# Side-chain replacements in a nanobody against an IclR-type helix-turn-helix protein

The target was an HTH iclR-type domain-containing protein from Enterocloster clostridioformis, possibly a single domain of it: MERESQYTISSVKTALKVLKLFDSAHKSMTLTENTERADMRKGTMVRVLTTQEEEGFVRYDEISKRYSLGMSIYVLSSNAFQFISVVEAAGLTPAILYLGIWTVFWSSRRRLRRSDCQGH

The starting binder was a nanobody (VHH): EVQLVESGGGLVQAGDSLRLSCTASGRNFYRQPHAWFRQAPGKEREFVSVIVVKPDFTDYADSVRGRFSISADSAKNTVYLQMNSLKPEDTAVYYCAVETRPSDGPDFTESTFDHWGQGTQVTVSS

Structure prediction before any mutation:
């Protein structure tokens, strides 16, 4: 039975699935933990994680033997949040946006930056 | 470009131990999968064990799991196969191999390895 689309590239879907395993409860994982959570063959996991590390999407700590999300994820996420924030700001009236930025600036700069970064 | 030199084979008795070595000449030893395969007379070559130093991965064929141990010394570009509790069925030519080209196969099979050593004979008498 087809999973989703006849145009799906299995190895690409696998690599993306592995990246999505890293969440707030699993910020770093060993090769074995990744393999078990993905229900994949060990050879596949080694190749996927090696490729992702070479591209900067995961990083490998030689001491702990654990993988975590890498800098490429941060850069891509930051670019996406900047675009979303600009679009949302452009949708507000200038007066409301102007007054809102001033108010938030004086009360909590950390809260404004946090809202932009979270993009939930 | 990668050359592999095996050593350590020989004649031993059942129950004995033997350690094989394989020295690689390549520069990317640390990230490349290195494996041992073996071929008994009249049989197809079969997977024995694989190691990747980064990410510190090893695996074994079921027939040798618990008896054989693979390790590496990255400073010497050398892979070792420690063979314990040897059986007459372990008699074979042992080959080391390295995978230098990218592969998207699900496992480490004979076809994914592109450079091979000359082989070293291991004979286990009863």
């Amino acid at each position: 039975m087809e999973r989703e689309s006849q145009y799906t590239i299995s190895s690409v879907k696998t690599a993306l699935k592995v990246l999505k395993l890293f969440d707030s409860a699993h910020k770093s994982m060993t090769l074995t933990e990744n393999t078990e959570r993905a229900d994949m063959r060990k050879g596949t996991m080694v190749r996927v994680l090696t490729t992702q590390e070479e591209e900067g999407f995961v990083r490998y700590d030689e001491i702990s033997k654990r993988y975590s999300l890498g800098m490429s994820i941060y850069v891509l996420s930051s670019n996406a949040f900047q675009f979303i924030s600009v679009v949302e700001a452009a949708g507000l009236t200038p007066a409301i946006l102007y007054l809102g930025i001033w108010t938030v600036f004086w009360s909590s700069r950390r809260r404004l930056r946090r809202s932009d970064c979270q993009g939930h | 470009e990668v050359q592999l030199v095996e050593s350590g084979g020989g004649l031993v008795q059942a129950g004995d131990s033997l350690r094989l070595s394989c020295t690689a000449s390549g520069r990317n030893f640390y990230r490349q999968p290195h494996a041992w395969f073996r071929q008994a007379p009249g049989k197809e070559r079969e997977f024995v064990s694989v190691i990747v130093v980064k990410p510190d991965f090893t695996d074994y064929a079921d027939s040798v799991r618990g008896r054989f141990s693979i390790s590496a010394d990255s400073a010497k570009n050398t892979v070792y196969l420690q063979m314990n509790s040897l059986k007459p069925e372990d008699t074979a030519v042992y080959y080391c191999a390295v995978e230098t080209r990218p592969s998207d196969g699900p496992d480490f099979t004979e076809s994914t390895f592109d450079h091979w050593g000359q082989g070293t004979q291991v004979t286990v008498s009863s």

Residues are numbered sequentially along each chain, without an antibody numbering scheme. All structures and binding effects described here were predicted computationally, and none is an experimental finding.

The site centred on a helical stretch of the target that included K42, G43, T44, V46, R47 and E53, together with strand residues Y60, K65 and Y67 and loop residue E62. The binder's CDR3 lay against the basic region around target R41 and R47. CDR2 covered target L31, V46 and Y60, and both CDR1 and CDR2 reached the target's acidic E53 and E62. Each variant was made from, and compared with, the best design up to that point, called the working design.

## F108Y

According to the prediction, the F108Y variant bound worse than the working design. In CDR3, F108 had rested against target G43, V46 and R47, but the tyrosine variant could not be placed reliably on the target. An added hydroxyl may be hard to accommodate on this largely nonpolar patch. Phenylalanine was retained.

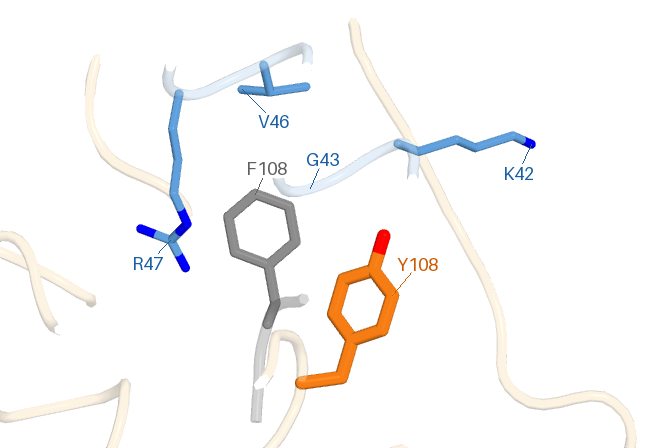
F108Y is overlaid on the earlier design's pose beside target K42, G43, V46 and R47, with the old side chain gray, the new one orange and target residues blue. These views use one predicted model apiece and draw its polar contacts as dashes; a bond that most other predictions lack is treated as absent in the text.

## G105S

With G105S, engagement of the target was expected to be preserved. Both residues at this CDR3 position hydrogen-bonded to target R47 through the backbone. Binder R31 gained packing against target T50 and E54, as did binder K54 against target E53, while binder P106 lost its hydrogen bonds to target T44. These shifts may have offset each other, and serine was not adopted.

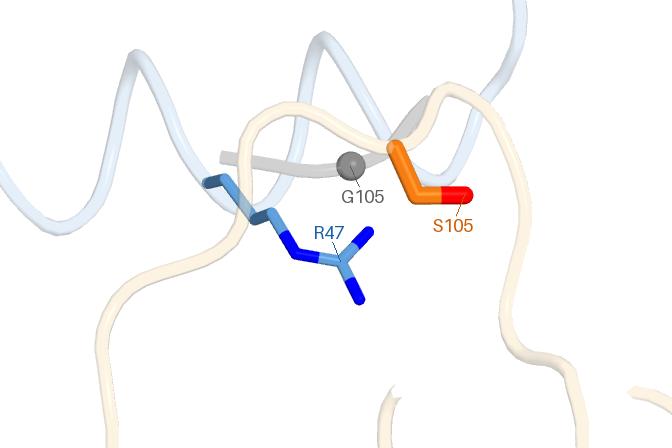
G105S is shown with target R47.

## R31K

Predicted binding stayed level with R31K. The CDR1 arginine had formed a salt bridge with target E53, whereas the shorter lysine only grazed target E54. That bridge therefore seemed to contribute little. The working design kept R31.

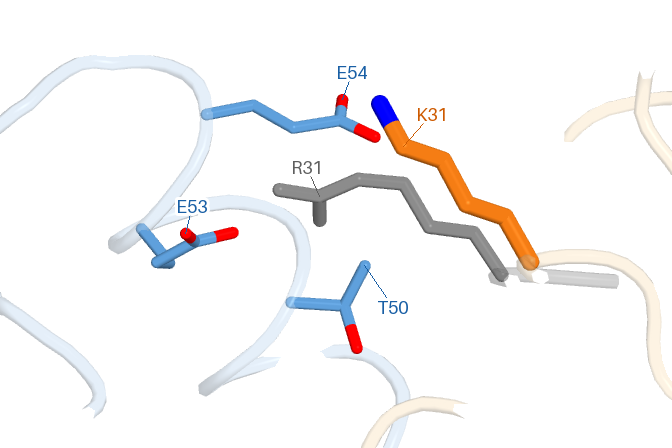
R31K is shown with target T50, E53 and E54.

## P106L

Carrying P106L, the binder was improved in modelled binding. The CDR3 proline had engaged target T44 through backbone hydrogen bonds. Leucine preserved these and also packed against target S11 and T44, although binder S103 lost its backbone hydrogen bond to target R47. The longer aliphatic side chain probably covered surface that proline could not reach. P106L was carried forward.

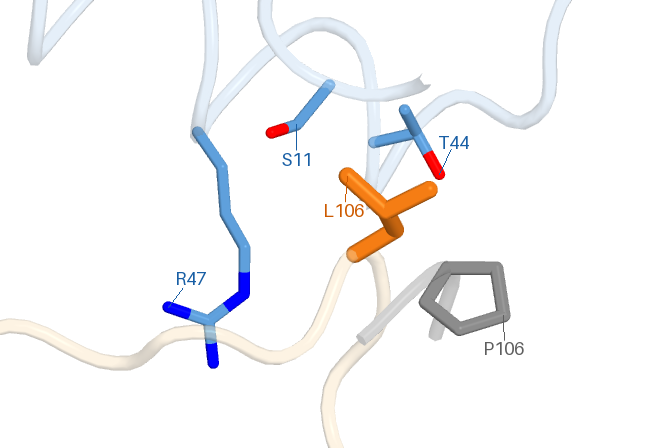
P106L is shown with target S11, T44 and R47.

## G105R

The G105R variant was predicted to bind better than the working design. Glycine had by now only marginal contact with target R47, and arginine restored a backbone hydrogen bond to it. However, binder P55 lost its backbone hydrogen bond to target Y60, binder L106 its backbone-to-backbone bond with target T44, and binder D107 its salt bridge with target R41. The contacts did not clearly explain the gain. G105R joined P106L in the working design.

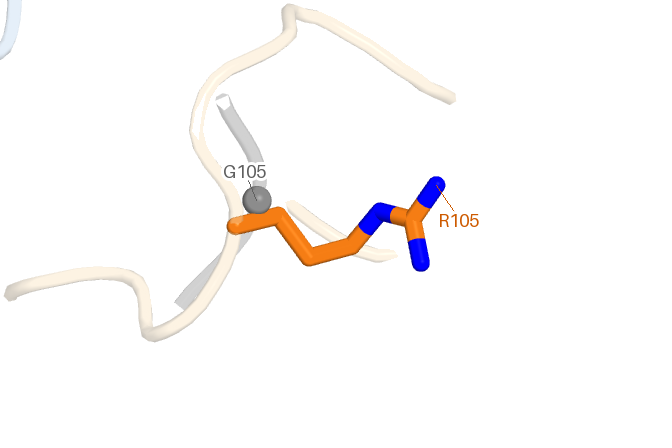
G105R is shown with no target residue near enough to be drawn.

## D107E

When the binder took on D107E, its computed engagement was preserved. Aspartate and glutamate at this CDR3 position both made a backbone hydrogen bond to target R47, and binder L106 gained one to the same residue. A main-chain contact should depend little on side-chain length, which fitted the outcome. Aspartate stayed.

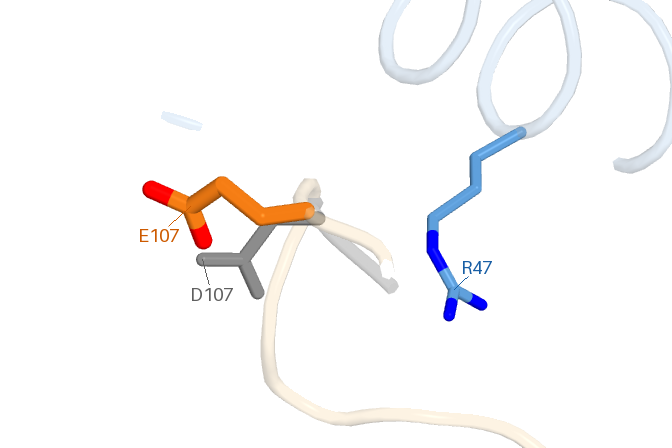
D107E is shown with target R47.

## F108E

Given F108E, predicted binding dropped sharply. The phenylalanine ring had lain against target G43 and R47, and no dependable arrangement of the complex emerged with glutamate. Although an acid might seem a natural partner for the target's arginine, it removed the ring and probably put a charge where nonpolar packing was needed. This would also fit the smaller penalty for tyrosine, which was polar but kept the ring. The replacement was discarded.

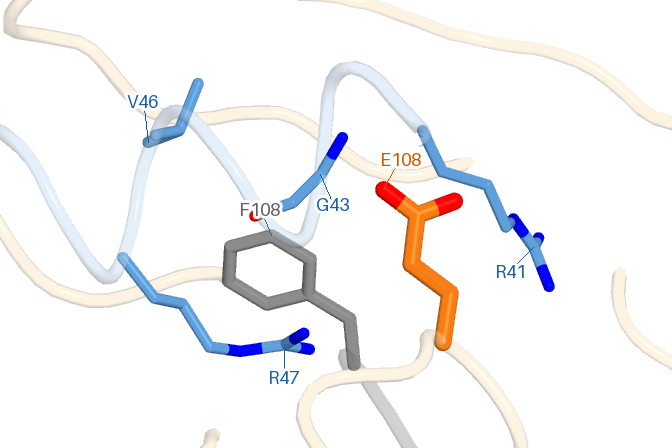
F108E is shown with target R41, G43, V46 and R47.

## R105Q

In the prediction, the R105Q variant bound about as well as the working design. Glutamine maintained the backbone hydrogen bond to target R47, and binder L106 acquired one as well. The positive charge at binder position 105 thus appeared dispensable, but arginine remained in place.

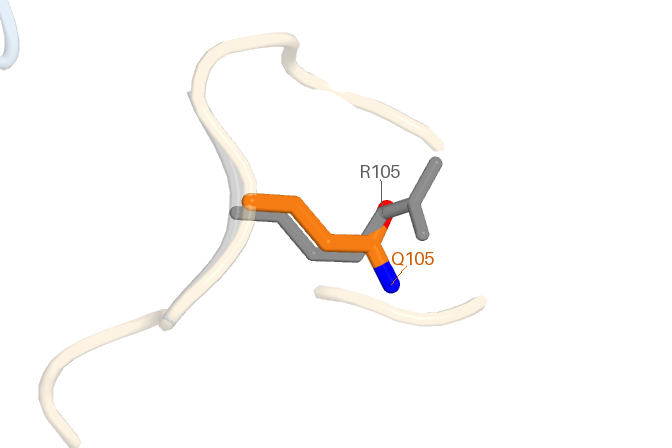
R105Q is shown with no target residue within drawing distance.

## Y30R

With Y30R, the binder's engagement was expected to hold steady. In CDR1, the tyrosine's hydrogen bond to target E62 became a salt bridge. Bridges also formed from binder R31 to target E53 and from binder D56 to target K65, while binder K54 lost its bridge to target E53. The charge pairs seemed to be rearranged without net benefit, and tyrosine was kept.

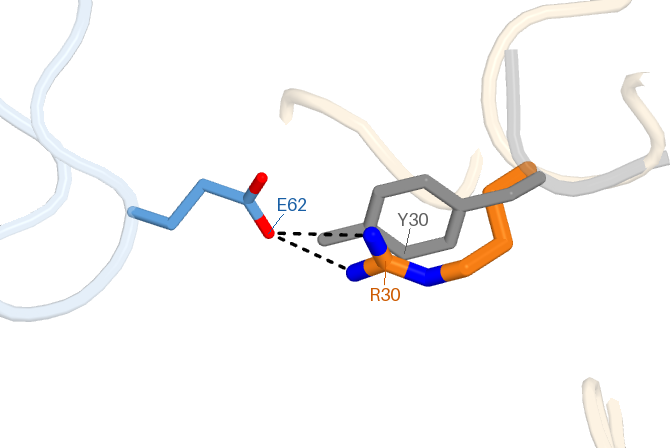
Y30R is shown with target E62.

## P55V

Modelled binding rose with P55V. In CDR2, valine sat against target V46 and Y60, as proline had. The neighbouring binder residue K54 gained a backbone hydrogen bond to target Y60 and lost its salt bridge with target E62. Because proline's ring restricts the main chain, valine may have let the loop settle more favorably while supplying similar nonpolar contact. P55V was added to the working design.

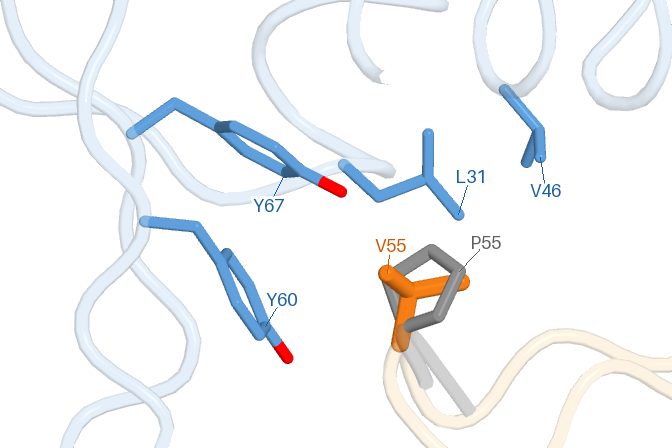
P55V is shown with target L31, V46, Y60 and Y67.

## S103L

Carrying S103L, the binder was impaired in predicted binding. The CDR3 serine had only brushed target R47. Leucine found no lasting contact with the target, and binder R105 lost its backbone hydrogen bond to R47. A bulky nonpolar group with nothing to rest on may have disturbed the loop, so even a residue at the edge of the interface could matter. Serine was retained.

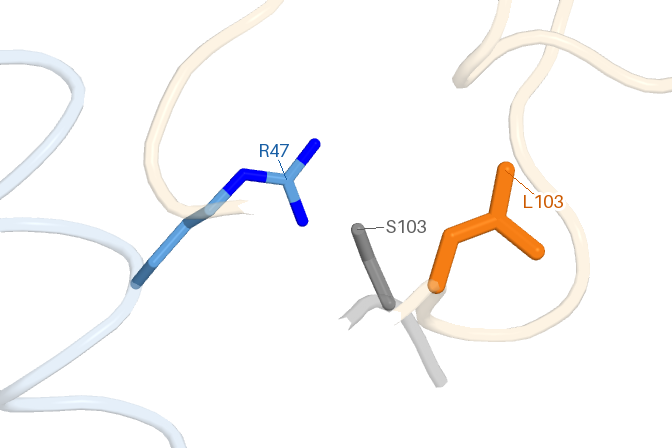
S103L is shown with target R47.

## L106Y

The L106Y variant was computed to bind worse than the working design. Tyrosine still lay against target S11 and T44 and added a hydrogen bond to the S11 backbone. Its own backbone, however, bonded to target R47 in place of T44, and binder T112 lost a hydrogen bond to R47. The larger ring may have displaced CDR3 from the position that leucine allowed. Leucine stayed.

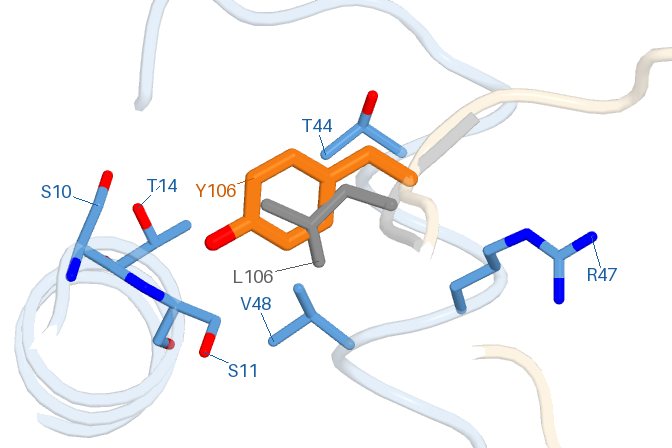
L106Y is shown with target S10, S11, T14, T44, R47 and V48.

## K54R

When the binder took on K54R, its predicted engagement was enhanced. The CDR2 lysine had formed a salt bridge with target E53, made a backbone hydrogen bond to target Y60 and packed against Y60 and E62. Arginine kept all of this and also bridged to target E62. Its longer reach and broad guanidinium group probably suited it to engaging both carboxylates at once. K54R was carried forward.

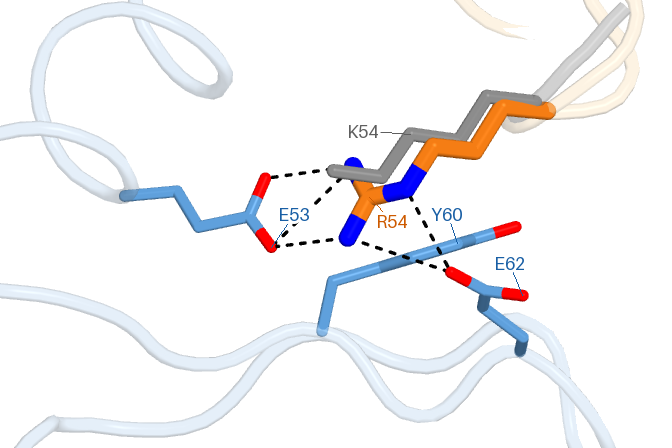
K54R is shown with target E53, Y60 and E62.

## R105S

Given R105S, computed binding stayed level. Serine made the same backbone hydrogen bond to target R47, again suggesting that the arginine side chain was not essential. Serine had also matched glycine in the starting design, so the earlier gain from G105R may have depended on the surrounding sequence. Arginine was left in place.

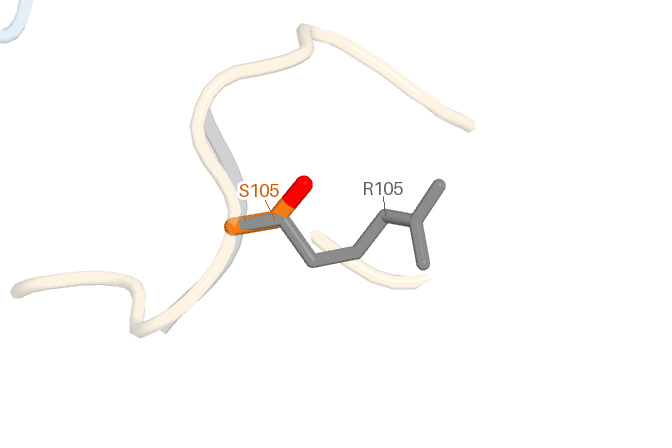
R105S is shown with no target residue close enough to appear.

## D107E in the updated working design

Carrying D107E, the binder was again essentially unchanged in predicted binding. Glutamate kept the backbone hydrogen bond to target R47 and this time reached target R41 to form a salt bridge, but binder L106 lost its backbone hydrogen bond to target T44. The gain and loss may have cancelled, and the replacement was not adopted.

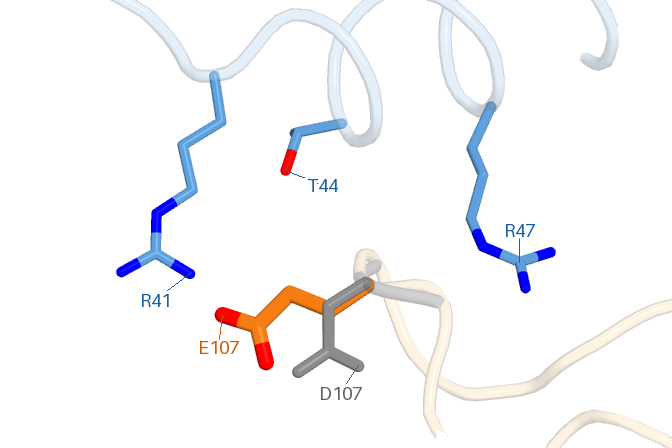
D107E is shown with target R41, T44 and R47.

## Y30R in the updated working design

According to the prediction, the Y30R variant bound much like the working design. Tyrosine had both hydrogen-bonded to and rested against target E62, and arginine exchanged these contacts for a salt bridge. As before, a charged partner for E62 at this position seemed no more useful than a neutral one. Tyrosine remained.

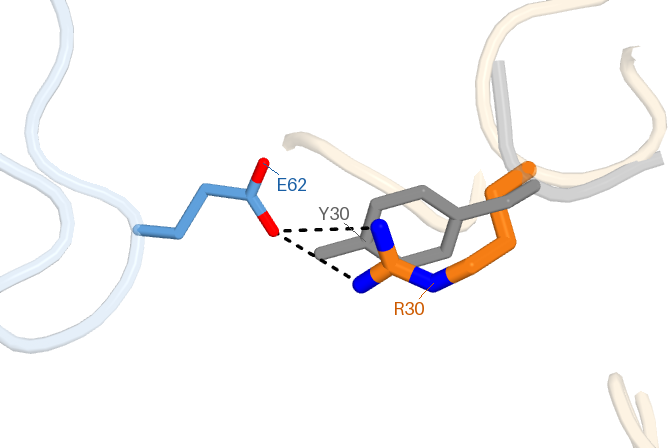
Y30R is shown beside target E62.

## F57W

With F57W, engagement was expected to be maintained. In CDR2, phenylalanine and tryptophan both covered target L31, K42, G43 and V46. The larger ring system reached no further residues, which suggested that phenylalanine already spanned the useful surface. Tryptophan was not adopted.

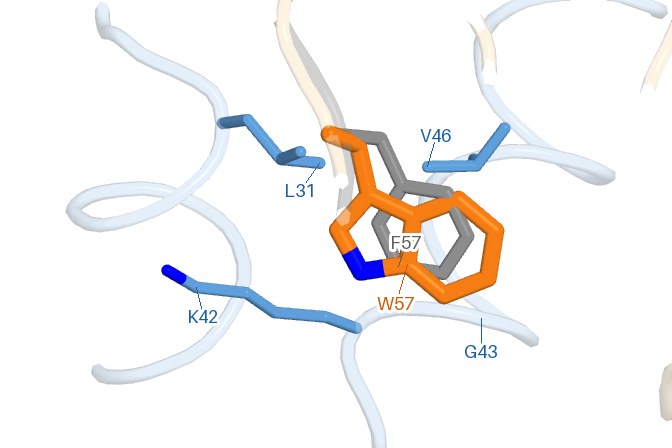
F57W is shown with target L31, K42, G43 and V46.

## F57Y

Predicted binding held level with F57Y. Tyrosine lay on the same target residues as phenylalanine, namely L31, K42, G43 and V46. This position apparently had room for a hydroxyl, in contrast to binder position 108. Phenylalanine was kept.

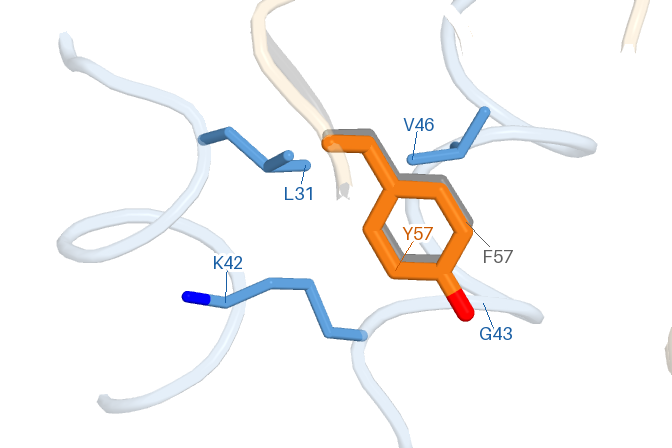
F57Y is shown with target L31, K42, G43 and V46.

## K54R+P55V+G105R+P106L

The best design overall carried K54R+P55V+G105R+P106L. It was predicted to bind far better than the starting nanobody, and its interface was modelled with confidence.

Its sequence was: EVQLVESGGGLVQAGDSLRLSCTASGRNFYRQPHAWFRQAPGKEREFVSVIVVRVDFTDYADSVRGRFSISADSAKNTVYLQMNSLKPEDTAVYYCAVETRPSDRLDFTESTFDHWGQGTQVTVSS

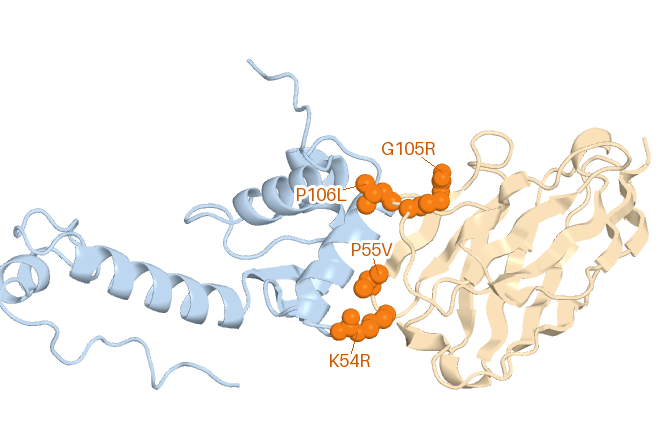
The whole final complex is shown with the target pale blue, the binder pale orange and the side chains of K54R+P55V+G105R+P106L as orange spheres.

On the acidic side of the site, the predictions favored arginine at binder position 54, where it paired with target E53 and E62, and valine over proline at position 55, against target Y60. Binder position 57 accepted each aromatic residue tried on the patch around target L31 and V46. In CDR1, either tyrosine or arginine at position 30 served as a partner for target E62.

On the basic side, the predictions favored phenylalanine at binder position 108, against target G43 and R47, and leucine at position 106, against target S11 and T44. Target R47 was also held by a salt bridge from binder E99, which was never varied, and by the backbone at binder positions 105 and 107. Arginine, glutamine and serine were comparable at 105, as were the two acids at 107.

The replacements to avoid, on these predictions, all lay in CDR3: a hydroxyl-bearing ring or especially an acid at 108, a ring as large as tyrosine at 106, and a bulky nonpolar residue such as leucine at 103. Overall, the predictions favored well-fitted nonpolar side chains and preserved backbone contacts around target T44 and R47, combined with an arginine placed to span the target's E53 and E62.